Biochemist: The target is a DUF4167 domain-containing protein from Roseicella sp. DB1501, possibly just one domain of it: MTNRAARQIQTRYMMTSTGPAGKTIRGSADQIADKYLTLAEDAQRAGDHNAETLFQHADHWRRIAAA

The binder is an antibody Fv, numbered sequentially along each chain, and starts as: VH: EVQLVESGGGLVQPGRSLRLSCAASGFKFSLYRMHWVRQVPGKGLEWVSGIMLSGKTSGYVKSVKGRFTISRDNAKNSLYLQMNSLRAEDTALYYCVKQDFIGPDSYKFYSWGQGTLVTVSS VL: DIQMTQSPSTLSASVGDRVTITCRASQSIYNNLAWYQQKPGKAPKFLIYKASNLARGTPSRFSGSGDGTEFSLTISSLQPDDFATYYCLEYPSFPLTFGQGTKVEIK

The two are predicted to dock like this:
Amino acid sequence: MTNRAARQIQTRYMMTSTGPAGKTIRGSADQIADKYLTLAEDAQRAGDHNAETLFQHADHWRRIAAA
Amino acid sequence: EVQLVESGGGLVQPGRSLRLSCAASGFKFSLYRMHWVRQVPGKGLEWVSGIMLSGKTSGYVKSVKGRFTISRDNAKNSLYLQMNSLRAEDTALYYCVKQDFIGPDSYKFYSWGQGTLVTVSS
Amino acid sequence: DIQMTQSPSTLSASVGDRVTITCRASQSIYNNLAWYQQKPGKAPKFLIYKASNLARGTPSRFSGSGDGTEFSLTISSLQPDDFATYYCLEYPSFPLTFGQGTKVEIK
Repeated sequence: MTNRAARQIQTRYMMTSTGPAGKTIRGSADQIADKYLTLAEDAQRAGDHNAETLFQHADHWRRIAAA
Repeated sequence: EVQLVESGGGLVQPGRSLRLSCAASGFKFSLYRMHWVRQVPGKGLEWVSGIMLSGKTSGYVKSVKGRFTISRDNAKNSLYLQMNSLRAEDTALYYCVKQDFIGPDSYKFYSWGQGTLVTVSS
Repeated sequence: DIQMTQSPSTLSASVGDRVTITCRASQSIYNNLAWYQQKPGKAPKFLIYKASNLARGTPSRFSGSGDGTEFSLTISSLQPDDFATYYCLEYPSFPLTFGQGTKVEIK
């Protein structure tokens, strides 16, 4: 793998989201979306009013992954 | 261009069923939440139901819960509303609605179909 | 479920008037409120999100305020294009709840 190709793969694969309360989530865009979805579903079960914000982050990262 | 085309409305007796469809085009359907909103002619808007991207999570207004089922087929770019045990109070124009982002990009707006009329009458 | 109560139901006004419409939520919705404008025979038009942010294309004479349970939409100087019905919406958490609407009419 060339140095140029390795940088392209790292850029596309490893992304970072700083979500609610400053929590950092890393991974591919789909992995970040999955993590937010899990957090949102957990928050919803707990009656946490932040659940919708987490769902919106999941939606956002799913759209990034499809780009 | 975003297009949302509703169909399946009509005149039906109380207690019967209808299935509404919404054909979507001009965007990646699977990436957006979708809704049904209804309006009695000359009256206000009422949110009926909404569905998340995968179709696994949905919500309903209390008056239709247990009677209506929202679903989506992301492969067919289609949104559905199965309406069972219809009542006179369900008479309305039913809109298919795409939820856009509300975030740093403030240009995005909800997109609405033209509506399909459901009349529930004896 | 959250109830959204708009007032007044109908408002008569003249061009140039300052118009204020209110919306009350039955419990705190923080700033999760949108405003819509609807003209007869047309689909609703999105005006304001997160209680106070103008959507693109919304004239600057529109403003929104409030948080928690009390919200208002103000038109600083009513224009002929502004005669319409206005709805507040609690969003985006399911279930979504519209207010019953406020019709703004020519006096």

What is the site like?

Structural biologist: It is mostly helical and rich in charged and polar residues. Every structure and outcome here comes from computation, not measurement.

Biochemist: Take heavy F to Y at position 101, in CDR-H3. The starting design has no reliable pose, so its contacts are unknown. How does the variant's affinity compare?

Structural biologist: It is predicted to match the start closely. The added hydroxyl leaves the pose unresolved, and heavy F101 stays.

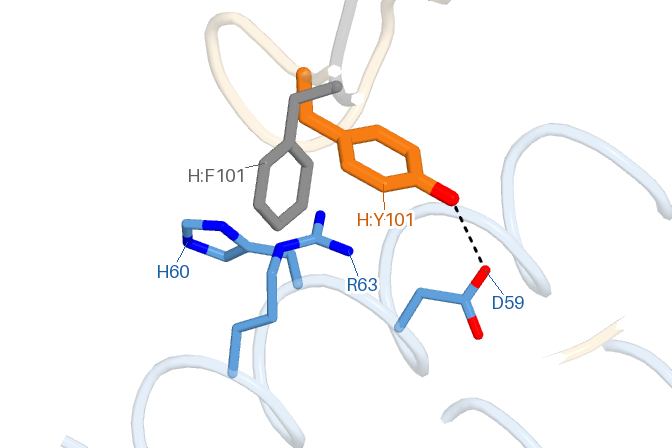
Heavy F to Y at position 101, with the old side chain gray, the new one orange, and target D59, H60 and R63 blue. These views use one predicted model apiece and draw its polar contacts as dashes; the discussion ignores those that don't recur across predictions.

Biochemist: What is the impact of heavy Y to D at position 32, in CDR-H1, where the contacts are also unknown?

Structural biologist: Predicted binding strength increases, making this the running best. A credible pose appears, with heavy D32 forming a salt bridge to target R63. Pairing those charges probably helps anchor the loop.

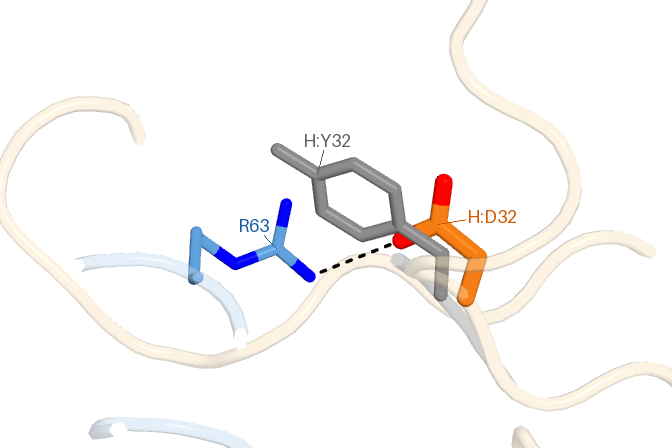
Heavy Y to D at position 32, with target R63.

Biochemist: Next door, heavy R33 forms salt bridges with target E52 and D59. Does R to Y at position 33 make a stronger binder?

Structural biologist: No, a far weaker one is predicted, with no dependable pose. Tyrosine presumably cannot replace a positive charge between two carboxylates.

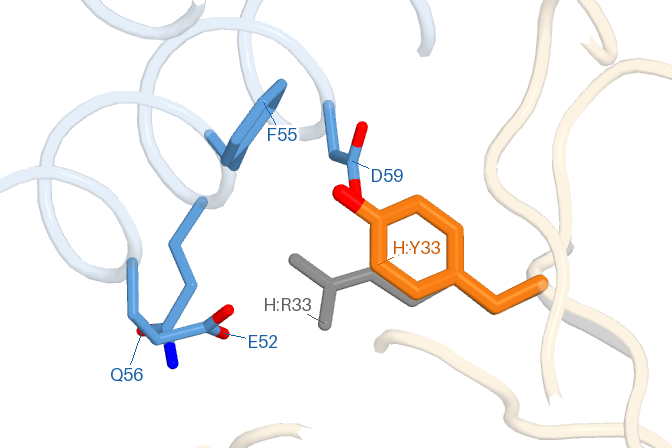
Heavy R to Y at position 33, overlaid on the earlier pose, with target E52, F55, Q56 and D59.

Biochemist: Suppose the binder carries heavy M to R at position 52 and light Y to S at position 30. The CDR-H2 methionine rests against target F55, while the CDR-L1 tyrosine has no consistent contact. Would binding strengthen?

Structural biologist: Yes, greatly, by prediction, and both mutations enter the running best. Heavy R52 keeps the target F55 contact and adds a salt bridge to target E52. Neighbours shift too: heavy S58 meets target E52, and heavy L53 trades contact with target R62 for a backbone hydrogen bond to target D59. Light S30 has no stable partner, so the arginine seems the likelier cause, though neither mutation is tested alone.

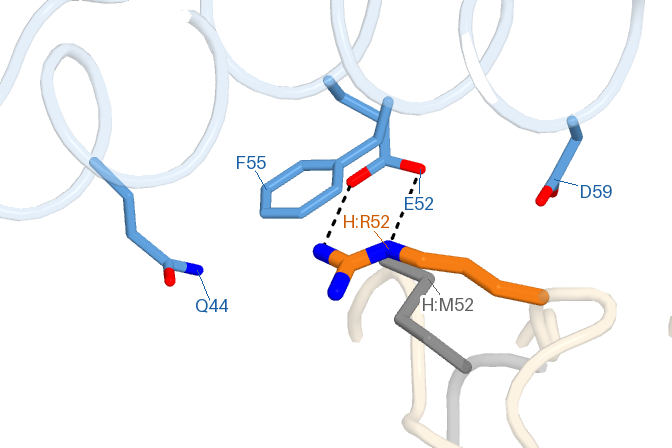
Heavy M to R at position 52, with target Q44, E52, F55 and D59.

Biochemist: Besides that backbone bond, heavy L53 lies against target D59. Does L to N at position 53 raise, lower or preserve binding?

Structural biologist: It lowers predicted binding sharply, leaving no trustworthy pose. A smaller, polar side chain may fail to hold that backbone in place.

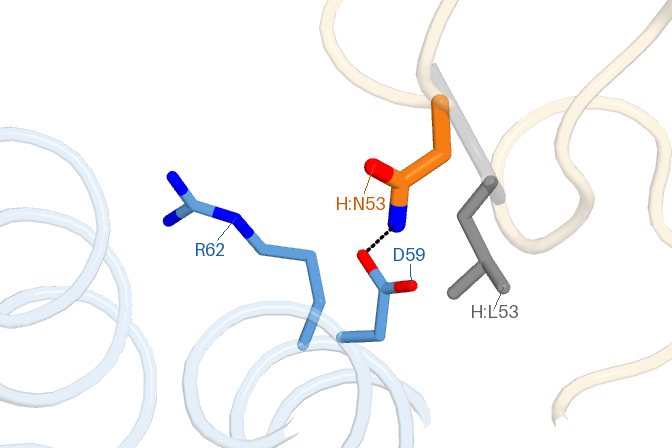
Heavy L to N at position 53, with target D59 and R62.

Biochemist: What is your verdict on heavy S to T at position 58 with heavy S to N at position 106? The first serine touches target E52; the second, in CDR-H3, has a backbone hydrogen bond with target Q56.

Structural biologist: Very unfavourable; computed binding goes far down. Neither replacement keeps a steady contact, and the hydrogen bonds from heavy L53 to target D59 and heavy Q99 to target Q56 disappear. Extra bulk at either position could be responsible.

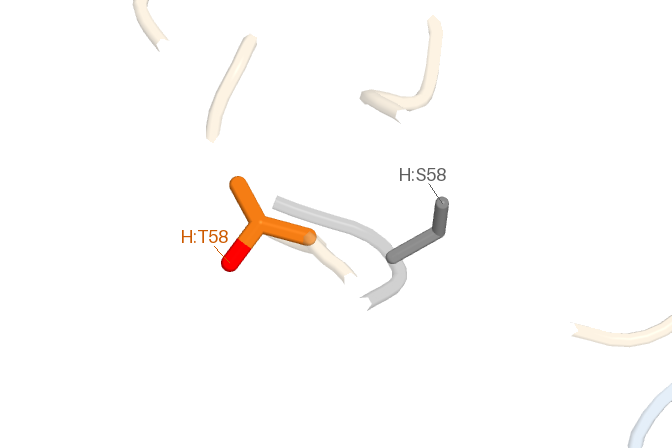
Heavy S to T at position 58, with the old binder overlaid on the new pose and no target residue near enough to draw.

Biochemist: Heavy P104 also has a backbone hydrogen bond with target Q56, and nestles against target H57 and H60. How does heavy P to Q at position 104, plus heavy S to H at position 106, compare with the running best?

Structural biologist: It falls short in predicted affinity. Heavy Q104 still touches both target histidines and hydrogen-bonds to target S17 and W61, but neither mutated position bonds to target Q56. The new bonds apparently do not repay that loss.

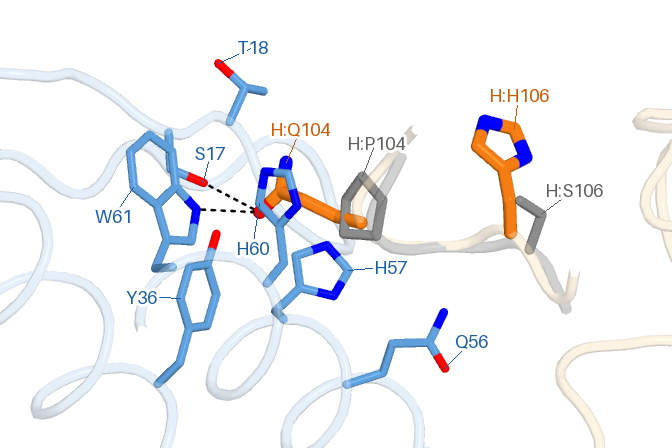
Heavy P to Q at position 104 and S to H at position 106, with target S17, Q56, H57, H60 and W61.

Biochemist: What is the effect of heavy D to Y at position 32 with heavy P to Y at position 104? The aspartate pairs with target R63, and the proline contacts target Q56, H57 and H60.

Structural biologist: Modelled binding strength decreases steeply, and the pose becomes uncertain. Removing the salt bridge plausibly hurts, though replacing the proline may too.

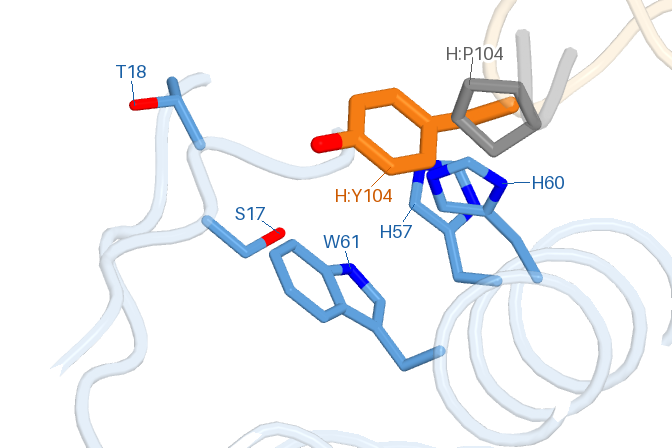
Heavy P to Y at position 104, with target S17, T18, H57, H60 and W61.

Biochemist: Heavy L31 sits against target R63 and A66, with a backbone hydrogen bond to that arginine. Is the design with L to K at position 31 stronger?

Structural biologist: No, it is predicted to be much weaker, and cannot be placed reliably. Lysine may be repelled by target R63 and nearby R62.

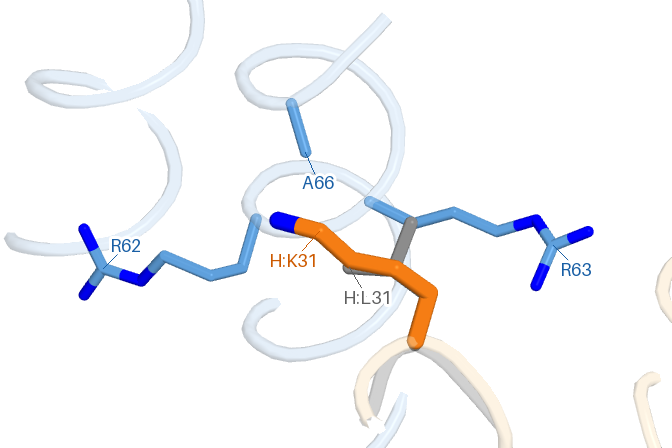
Heavy L to K at position 31, overlaid on the earlier pose, with target R62, R63 and A66.

Biochemist: Would heavy L to I at position 53, the leucine against target D59, strengthen binding?

Structural biologist: No, it is expected to weaken greatly, with no convincing pose. Since isoleucine and asparagine both fare badly, leucine's shape probably matters beyond its hydrophobicity.

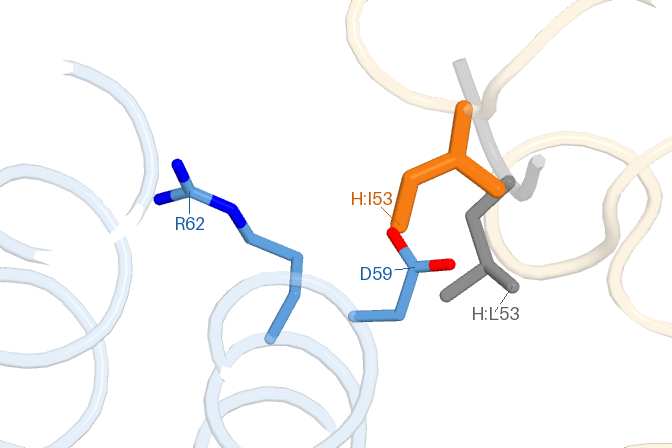
Heavy L to I at position 53, with target D59 and R62.

Biochemist: Consider heavy R to M at position 52 with heavy P to F at position 104. The arginine engages target E52 and F55, the proline target Q56, H57 and H60. Does binding rise, fall or hold?

Structural biologist: It falls a long way in the prediction. Heavy M52 touches target F55 but lacks the salt bridge, while heavy F104 keeps the proline's neighbours without its backbone bond. Either loss could contribute.

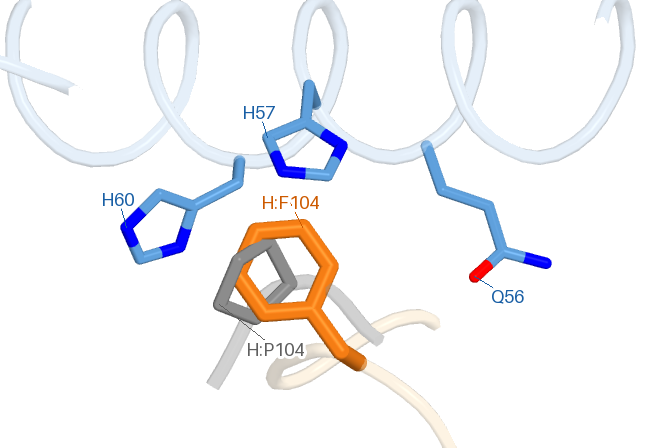
Heavy P to F at position 104, with target Q56, H57 and H60.

Biochemist: How do you judge heavy S to I at position 58, where serine touches target E52?

Structural biologist: Unfavourable; expected binding drops heavily. Isoleucine loses that contact, and heavy L53 and Q99 again lose their hydrogen bonds. The design with threonine here behaves similarly, suggesting that a branched side chain disturbs how the antibody sits.

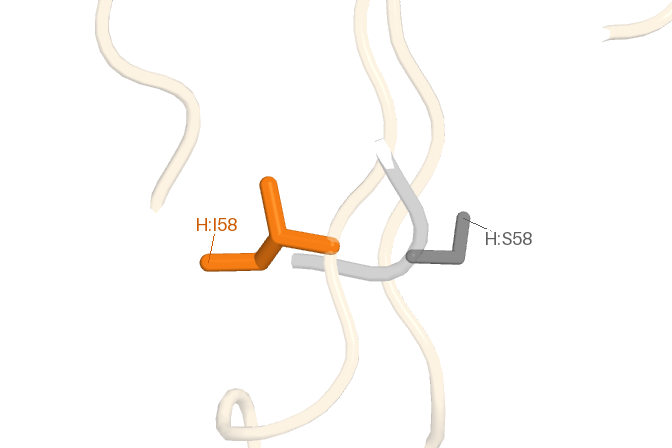
Heavy S to I at position 58, with the old binder overlaid on the new pose and no target residue near enough to draw.

Biochemist: Heavy R33 now touches and hydrogen-bonds to target Q56, besides bridging target E52 and D59. How does R to Y at position 33 compare with this running best?

Structural biologist: Its predicted affinity falls far short, again without a settled pose. Heavy R52 apparently cannot cover for the missing charge.

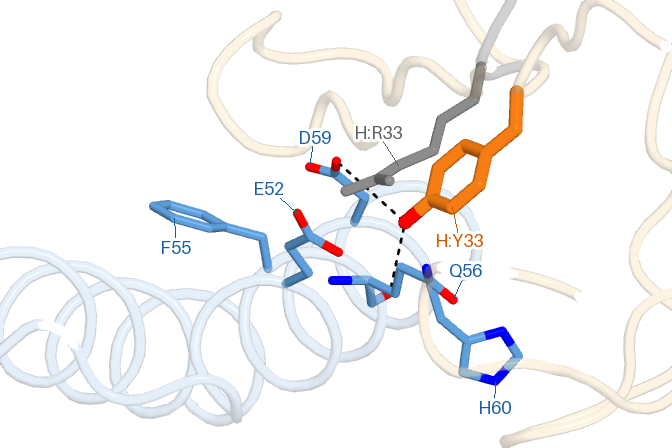
Heavy R to Y at position 33, with target E52, F55, Q56, D59 and H60.

Biochemist: What does heavy P to S at position 104 do alone, replacing the proline beside target Q56, H57 and H60?

Structural biologist: Computed binding strength decreases. Serine touches both histidines and hydrogen-bonds to target H57, but heavy positions 104 and 106 lose their backbone bonds to target Q56. Proline's rigid ring may shape the loop for those bonds.

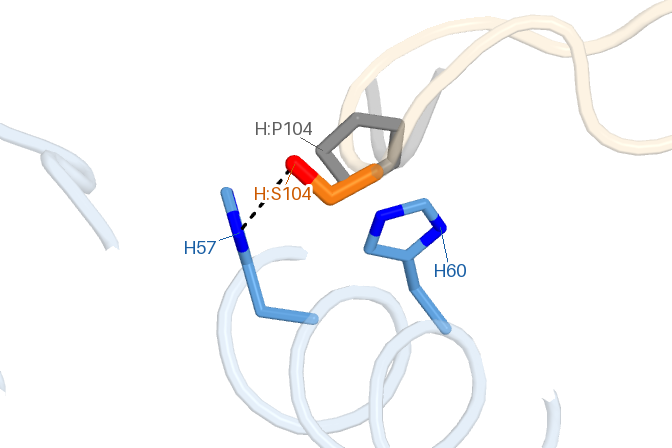
Heavy P to S at position 104, with target H57 and H60.

Biochemist: At that same proline, does heavy P to Y at position 104 alone give a stronger binder?

Structural biologist: No, a much weaker one is predicted. Tyrosine retains the proline's contacts, and only heavy F101's contact with target Q56 goes. The contacts do not explain so large a drop.

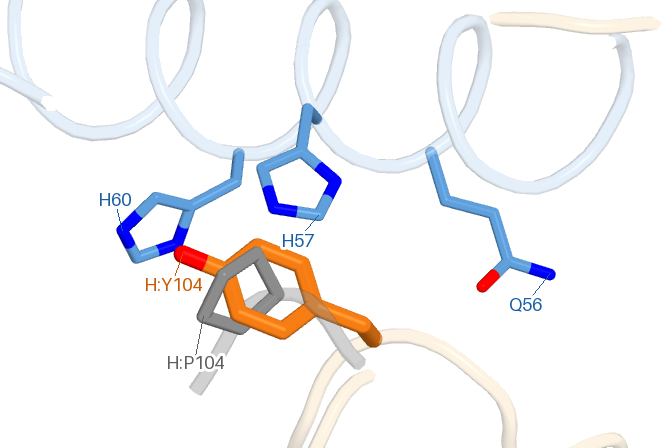
Heavy P to Y at position 104, with target Q56, H57 and H60.

Biochemist: Heavy Y107, in CDR-H3, leans on target Q56 and hydrogen-bonds to it. Would Y to I at position 107 strengthen binding?

Structural biologist: Yes, predicted binding strengthens, and this becomes the running best. Isoleucine only grazes target Q56, but heavy D105 gains a hydrogen bond to target H57. Perhaps the smaller side chain lets the loop settle better.

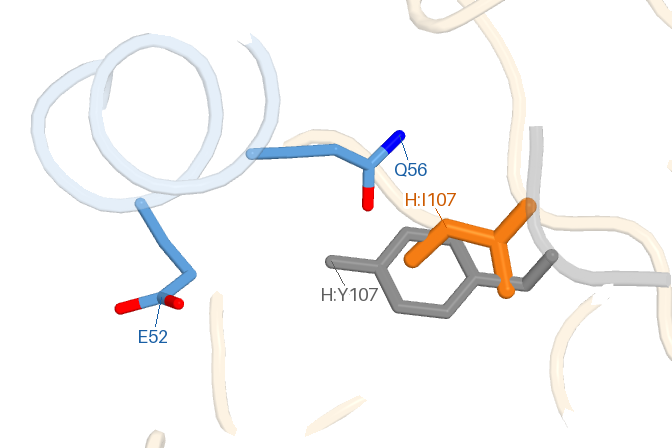
Heavy Y to I at position 107, with target E52 and Q56.

Biochemist: Which design is best overall?

Structural biologist: That one, predicted to bind far better than the start, with moderate confidence in its interface. It carries heavy Y to D at position 32, M to R at position 52 and Y to I at position 107, plus light Y to S at position 30: VH: EVQLVESGGGLVQPGRSLRLSCAASGFKFSLDRMHWVRQVPGKGLEWVSGIRLSGKTSGYVKSVKGRFTISRDNAKNSLYLQMNSLRAEDTALYYCVKQDFIGPDSIKFYSWGQGTLVTVSS VL: DIQMTQSPSTLSASVGDRVTITCRASQSISNNLAWYQQKPGKAPKFLIYKASNLARGTPSRFSGSGDGTEFSLTISSLQPDDFATYYCLEYPSFPLTFGQGTKVEIK

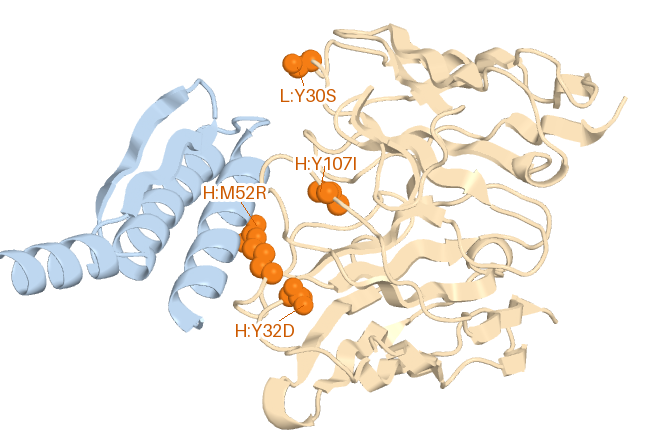
The final complex, with the target pale blue, the binder pale orange and side chains that differ from the start as orange spheres.

Biochemist: What does this target want from a binder?

Structural biologist: The predictions favour matched charges: heavy D32 for target R63, heavy R33 for target E52 and D59, and heavy R52 for target E52. Hydrophobic side chains flank them, with heavy L31 against target R63 and A66, heavy L53 against target D59, heavy F101 along the helix and light F94 by target E52.

They also favour a small serine at heavy 58, proline at heavy 104 and isoleucine over tyrosine at heavy 107, with heavy Q99, P104 and S106 hydrogen-bonding to target Q56, and heavy D105 to target H57. In the heavy chain, they argue against lysine at 31, tyrosine at 33, branching at 58, aromatics at 104 and even a conservative swap at 53.